The binder covered a largely hydrophobic surface of a Cro/CI family transcriptional regulator from Enterobacterales. Helices and loops of the target contributed aromatic rings, leucines and alanines to this surface, with lysines and small polar residues among them. Every structure and binding effect described here was predicted by a model, and none was measured in an experiment.

Target sequence: MRKTTVIKHFRGTVATATALNVSKSTVSLWGDVIPWKYALLIAAATAGSVPFNWKDYPELTPVFKPQQRTSKRG

Starting design, an 85-residue minibinder: SNEAIEALYERMIDGVVDVIAELMRRQYEREMEREGVEPDEEEGFERIAQRVIAGALRLLARIRAALKAFTARLRARQAAAEGHQ

A model of the two together, with the target as the first chain:
Amino acid sequence: MRKTTVIKHFRGTVATATALNVSKSTVSLWGDVIPWKYALLIAAATAGSVPFNWKDYPELTPVFKPQQRTSKRG
Amino acid sequence: SNEAIEALYERMIDGVVDVIAELMRRQYEREMEREGVEPDEEEGFERIAQRVIAGALRLLARIRAALKAFTARLRARQAAAEGHQ
């Protein structure tokens, strides 16, 4: 989820912070790709109008990747 | 103060999102096993991931609403306490 998409959706950094109930500083510190926790929160707050795409976050790959390694003990 | 209440809300939301992420992981694994989706079936696991994420978003939205209502009550109680002085 890109910061520019979110800022455009809420129509500004201050409006974004207000809608998410976080500080303006929190929003300003975001890079081009928003931290996945906030991406999930934004998708929830917008009812999916700003969609959450888990593939944008390599750190979530272990959550949703197609593998079955953990059961191979026996 | 208002600043303290906002900081509390941010900490609570952060913890809730962490819990929801773990619940998504467990539910995704359960759904993959239940439907017999093979790890190399890209269309299969993407469908399940989307469904699990949609459920997690609905839960997060409900919890976020409850936390906002809670912080609003704290603000009202703080304002009322100041009004009694």

The starting design laid two helices against the target. Helix 1 ran from the target's Asn21 and Val22, past Trp36 and Lys37, to Val63 and Phe64. Helix 2 returned across the target's Trp54, Phe52, Leu40 and Leu41 toward Ala19. Each variant made one swap in the running best, which at first was the starting design.

## Variant 1: Ile53

Swapping isoleucine 53 to leucine left predicted binding about the same, and the starting design remained the running best. Ile53, on helix 2, had rested against the target's Phe52, Trp54 and Phe64, whereas leucine kept only Phe52. The binder's Glu10 also lost its hydrogen bond to the backbone of target Ser23. A hydrophobic side chain of equal size apparently served despite these losses.

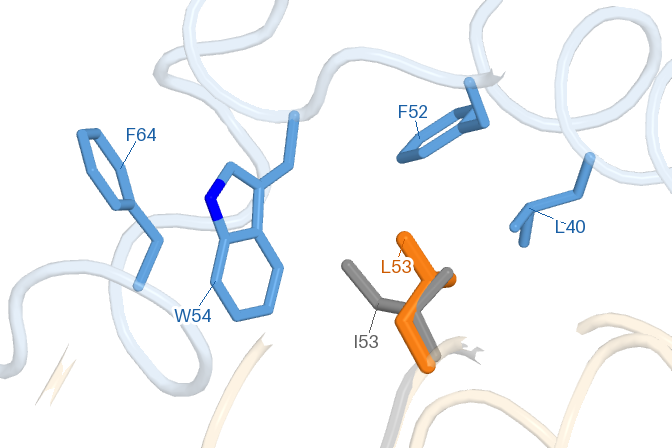
Isoleucine 53 (gray) to leucine (orange), with target Leu40, Phe52, Trp54 and Phe64 in blue. Here and below, any dashes link polar atoms that lie close in one sampled model; the text counts only contacts that most of the models share.

## Variant 2: Ile53

Changing isoleucine 53 to tryptophan scored below the running best and was dropped. The model could not place this variant with confidence, so its contacts were uncertain. Since leucine had been tolerated, a reasonable inference is that the indole was too large to fit among the target's aromatic rings.

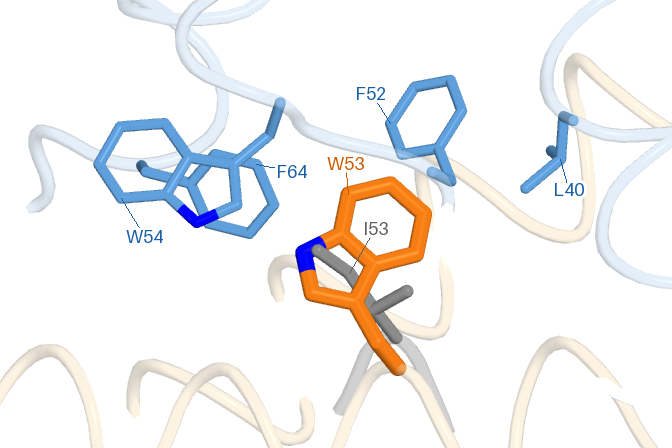
Isoleucine 53 to tryptophan, shown with target Leu40, Phe52, Trp54 and Phe64.

## Variant 3: Ala79

Alanine 79 to glutamate made no real difference to predicted affinity and was not kept. Neither side chain had a lasting contact with the target from this position, late in helix 2, which probably explains why the added charge mattered so little.

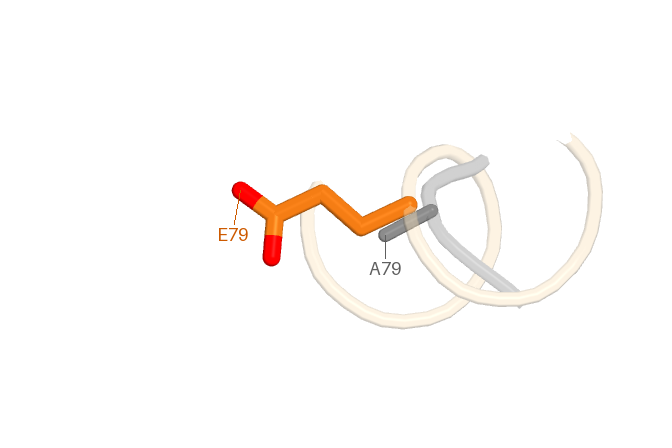
Alanine 79 to glutamate, with the old binder overlaid on the new pose and no target residue near enough to draw.

## Variant 4: Arg64

The swap of arginine 64 to leucine scored level with the running best, so arginine stayed. From helix 2, Arg64 had hydrogen-bonded to the backbone of target Ala19 and lain against Leu41 and Ala45. Leucine, whose side chain cannot form that bond, touched only Leu41. The bond may have been worth little overall, since polar groups must shed water to pair.

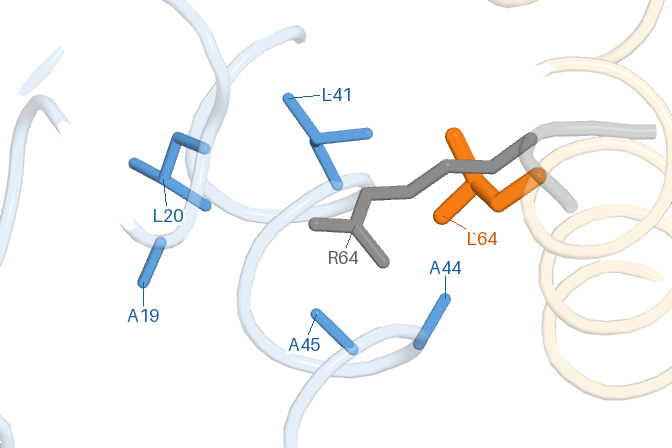
Arginine 64 to leucine, beside target Ala19, Leu41, Ala44 and Ala45.

## Variant 5: Ala49

Predicted affinity held steady on changing alanine 49 to serine, and the swap was set aside. The alanine methyl on helix 2 had sat against target Trp54, while serine only grazed Trp54 and Phe64. Its similar size probably made the added hydroxyl easy to accommodate.

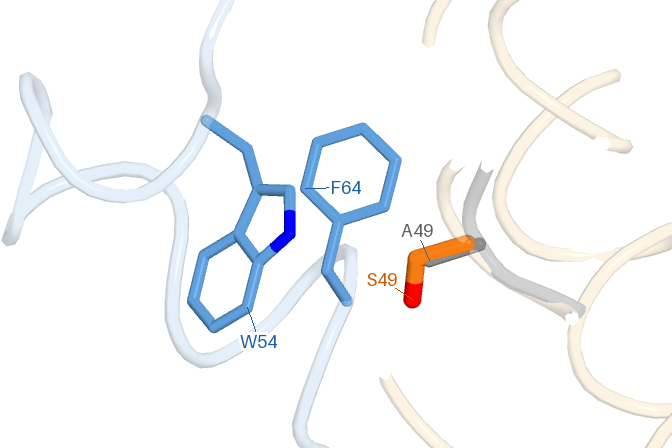
Alanine 49 to serine, next to target Trp54 and Phe64.

## Variant 6: Phe45

With phenylalanine 45 to methionine, the design was about as likely to bind, by the model, and the running best stood. Phe45, early in helix 2, had contacted target Trp54. The flexible methionine reached Phe64 and Lys65 as well, but touching more of the target brought no predicted advantage.

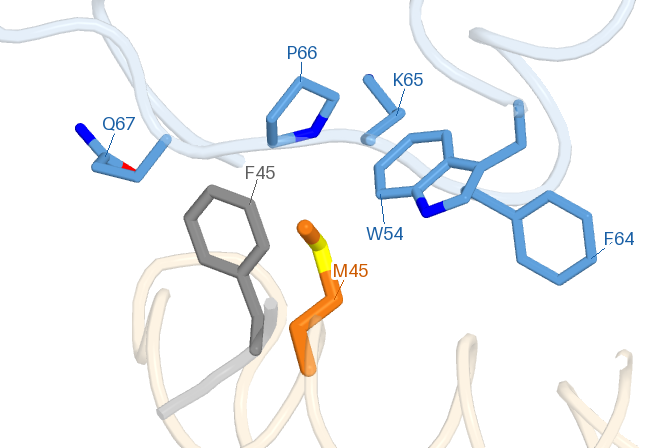
Phenylalanine 45 to methionine, with target Trp54, Phe64, Lys65 and Pro66.

## Variant 7: Tyr28

Tyrosine 28 to methionine gave a large predicted gain and became the running best. Tyr28, late in helix 1, had leaned on target Phe64 and hydrogen-bonded to its backbone. Methionine kept the nonpolar contact without the bond, and the binder's Phe45 now met Phe64 too.

Elsewhere, binder Glu10 lost its hydrogen bond to target Ser23, and binder Pro39 and Glu46 no longer nestled against target Pro66 and Lys55, respectively. A slimmer, flexible side chain may have let the helices settle better around Phe64, though the contacts alone did not explain so large a gain.

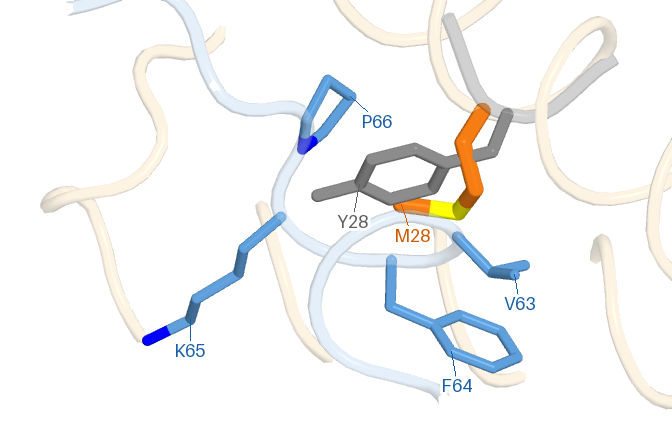
Tyrosine 28 to methionine, alongside target Val63, Phe64, Lys65 and Pro66.

## Variant 8: Lys68

Changing lysine 68 to methionine in the Met28 design had no clear effect on predicted binding and was not carried forward. Lys68 on helix 2 had only brushed target Ala19, and methionine found no consistent partner. The added hydrophobic surface seemingly had nothing to cover.

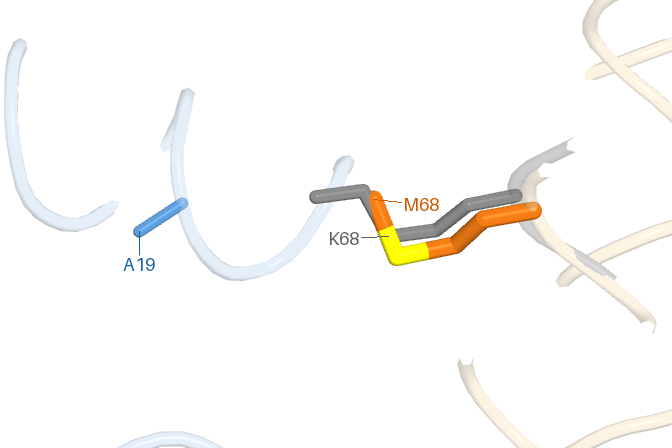
Lysine 68 to methionine, shown with target Ala19.

## Variant 9: Val17

Valine 17 to leucine scored about even with the running best, which kept its valine. In the middle of helix 1, Val17 had touched target Trp36 and Lys37. The longer leucine held on to Lys37 and exchanged Trp36 for Leu40 and Leu41, apparently a trade between hydrophobic patches of similar value.

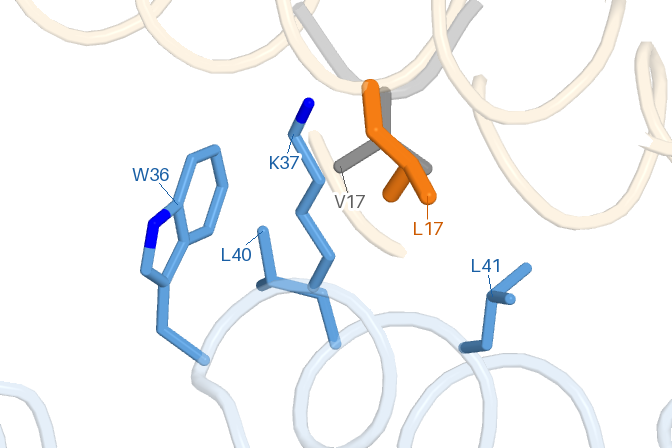
Valine 17 to leucine, among target Trp36, Lys37, Leu40 and Leu41.

## Variant 10: Asp14

On swapping aspartate 14 to tyrosine, predicted affinity fell, and aspartate was retained. Asp14 on helix 1 had lain against target Lys37 and formed a salt bridge with it. Tyrosine still touched Lys37 and also reached Tyr38, but as a neutral residue it could not pair with the lysine's charge. The aromatic contact probably failed to repay the lost salt bridge.

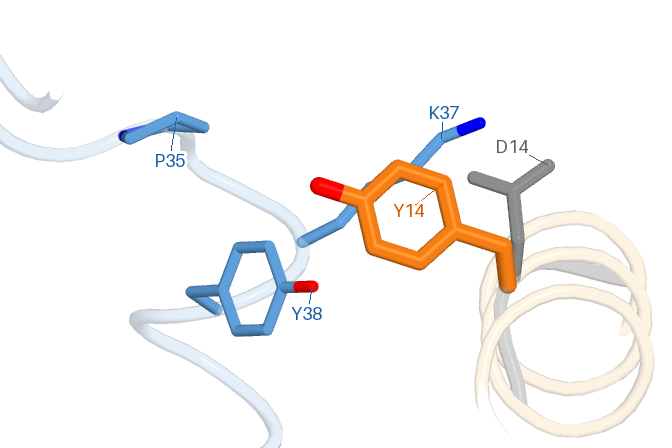
Aspartate 14 to tyrosine, near target Pro35, Lys37 and Tyr38.

## Variant 11: Met24

Methionine 24 to tryptophan made predicted binding far weaker, and the variant was discarded. From helix 1, Met24 had fitted against the target's Leu40, Val63 and Phe64. Tryptophan kept Phe64 and reached Trp54 but gave up Leu40 and Val63. Both side chains are hydrophobic, so shape was the likely cause: a broad, rigid ring cannot follow a contour as methionine can.

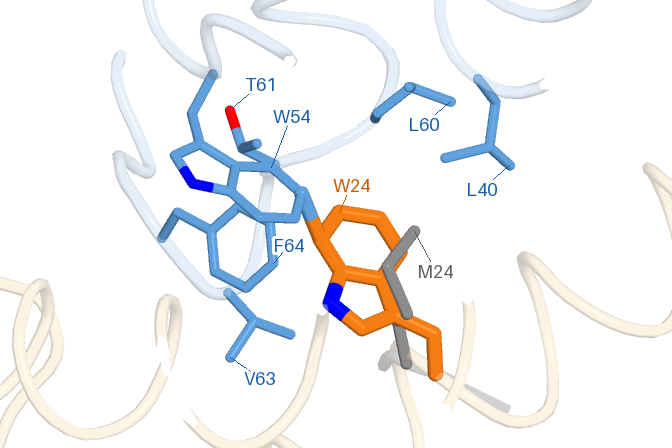
Methionine 24 to tryptophan, with target Leu40, Trp54, Val63 and Phe64.

## Variant 12: Glu6

With glutamate 6 to threonine, predicted affinity rose, and Thr6 joined Met28 in the running best. Near the start of helix 1, Glu6 had made only glancing contact with target Ser23, whereas threonine sat against both Val22 and Ser23. The binder's Glu10 regained its hydrogen bond to the Ser23 backbone, and its Thr71 and Arg75 formed hydrogen bonds to target Asn21. The short, branched side chain may have helped this target loop seat against both helices.

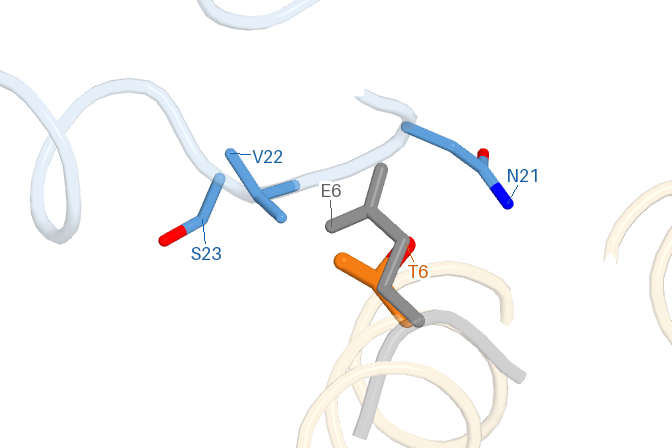
Glutamate 6 to threonine, beside target Asn21, Val22 and Ser23.

## Variant 13: Arg25

Arginine 25 to methionine scored far below the running best and was not adopted. Both side chains contacted target Val63 from helix 1. Elsewhere, binder Ala49 gained contact with target Trp54, and binder Asp14 lost its close packing with target Lys37. These small shifts did not account for the size of the drop, which might instead reflect the loss of a positive charge or of a polar tip facing water.

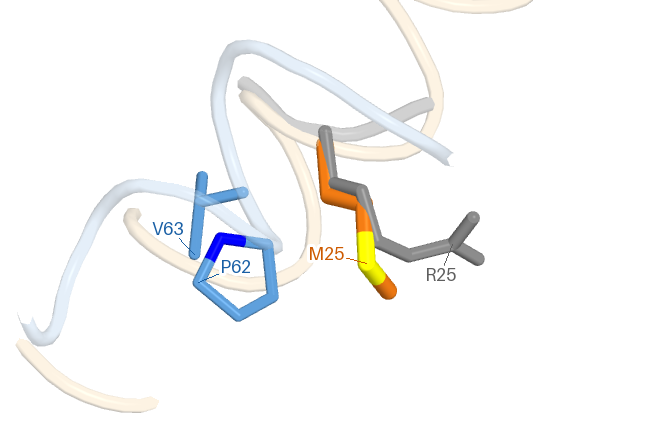
Arginine 25 to methionine, next to target Pro62 and Val63.

## Variant 14: Phe45

Swapping phenylalanine 45 to valine made the design more likely to bind, by the model, and it became the running best. Phe45 had touched the target's Trp54, Phe64 and Lys65. Valine let go of Phe64, while the binder's Met28, Glu29 and Met32 all came against target Pro66.

In exchange, binder Glu46 lost its salt bridge to target Lys55, and binder Ile53 and Ala61 parted from target Trp54 and Ala44, respectively. The compact valine may have made room for Pro66 to approach helix 1. The longer methionine had brought no predicted gain here, although it was tried in an earlier design.

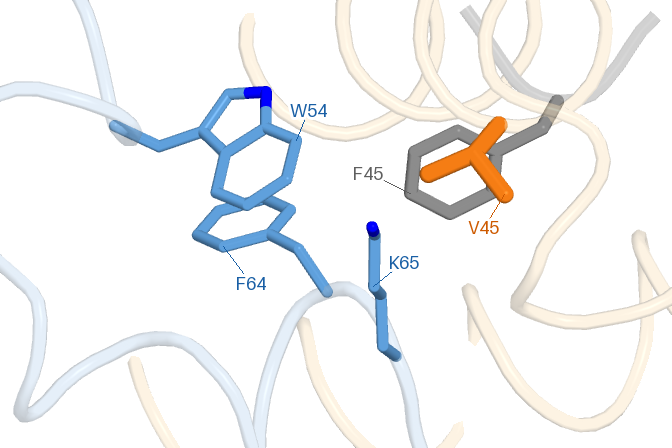
Phenylalanine 45 to valine, with target Trp54, Phe64 and Lys65.

## Variant 15: Arg25

Arginine 25 to lysine left predicted affinity essentially unchanged, so arginine remained. Lysine preserved the contact with target Val63 and added Pro66. Methionine had also touched Val63 yet caused a large predicted loss, which suggests that charge or polarity mattered here beyond the packing itself.

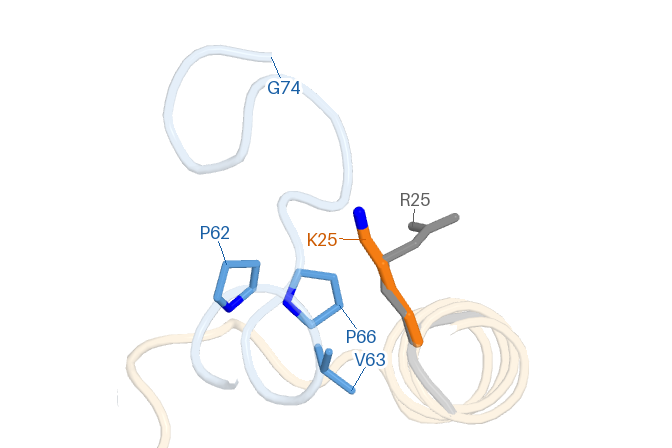
Arginine 25 to lysine, near target Pro62, Val63 and Pro66.

## Variant 16: Ile53

Isoleucine 53 to leucine, now made alongside Thr6, Met28 and Val45, again scored on a par with the running best and was not kept. Isoleucine had contacted target Phe52 and Phe64. Leucine retained just Phe52, while binder Ala61 recovered its contact with target Ala44. The position thus accepted either isomer in both designs.

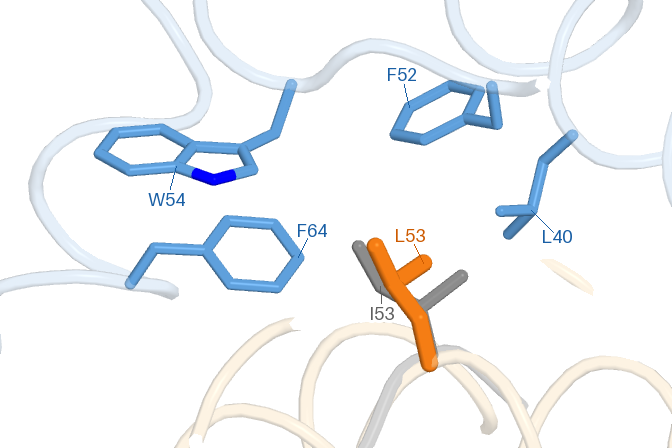
Isoleucine 53 to leucine, among target Leu40, Phe52, Trp54 and Phe64.

## Variant 17: Val37

Valine 37 to methionine brought neither a predicted gain nor a loss, and the running best stood. From the loop between the binder's helices, either side chain merely skimmed target Gln68. Binder Ala61 picked up target Ala44, and binder Val45 lost target Trp54. The loop position was probably too peripheral for extra length to help.

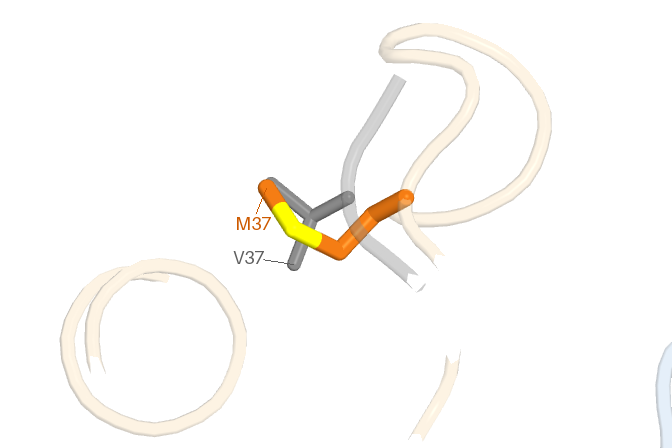
Valine 37 to methionine, with no target residue close enough to be shown.

## The overall best

The best design was variant 14, which combined tyrosine 28 to methionine, glutamate 6 to threonine and phenylalanine 45 to valine. It scored far above the starting design, and its interface was predicted with confidence.

Final sequence: SNEAITALYERMIDGVVDVIAELMRRQMEREMEREGVEPDEEEGVERIAQRVIAGALRLLARIRAALKAFTARLRARQAAAEGHQ

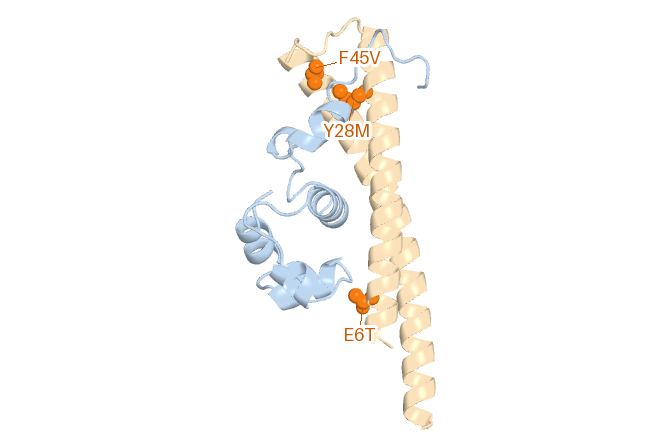
The whole final complex, with the target in pale blue, the binder in pale orange and the side chains that differ from the start as orange spheres.

## What this target wants from a binder

The predictions favored a hydrophobic center built from side chains of modest bulk. Around the target's Trp54, Phe64 and Pro66, that meant methionines at binder positions 24 and 28, valine at 45, a small residue at 49, and isoleucine or leucine at 53. Valine or leucine suited position 17. The binder's Ile13, Leu57 and Leu60 covered the target's Leu40, Leu41 and Ala44 patch, though they were never varied.

Around that center, the model preferred aspartate at binder position 14, paired with target Lys37, and arginine or lysine at 25. It also favored threonine at 6, with the binder's Glu10, Thr71 and Arg75 hydrogen-bonding to the target loop from Asn21 to Ser23.

The predictions argued against tryptophan at binder positions 24 and 53, tyrosine at 14 and methionine at 25, with the largest losses at 24 and 25. The swaps tried at 37, 64, 68 and 79 changed little. Overall, the model appeared to reward fitting shape and well-placed charge more than added hydrophobic bulk.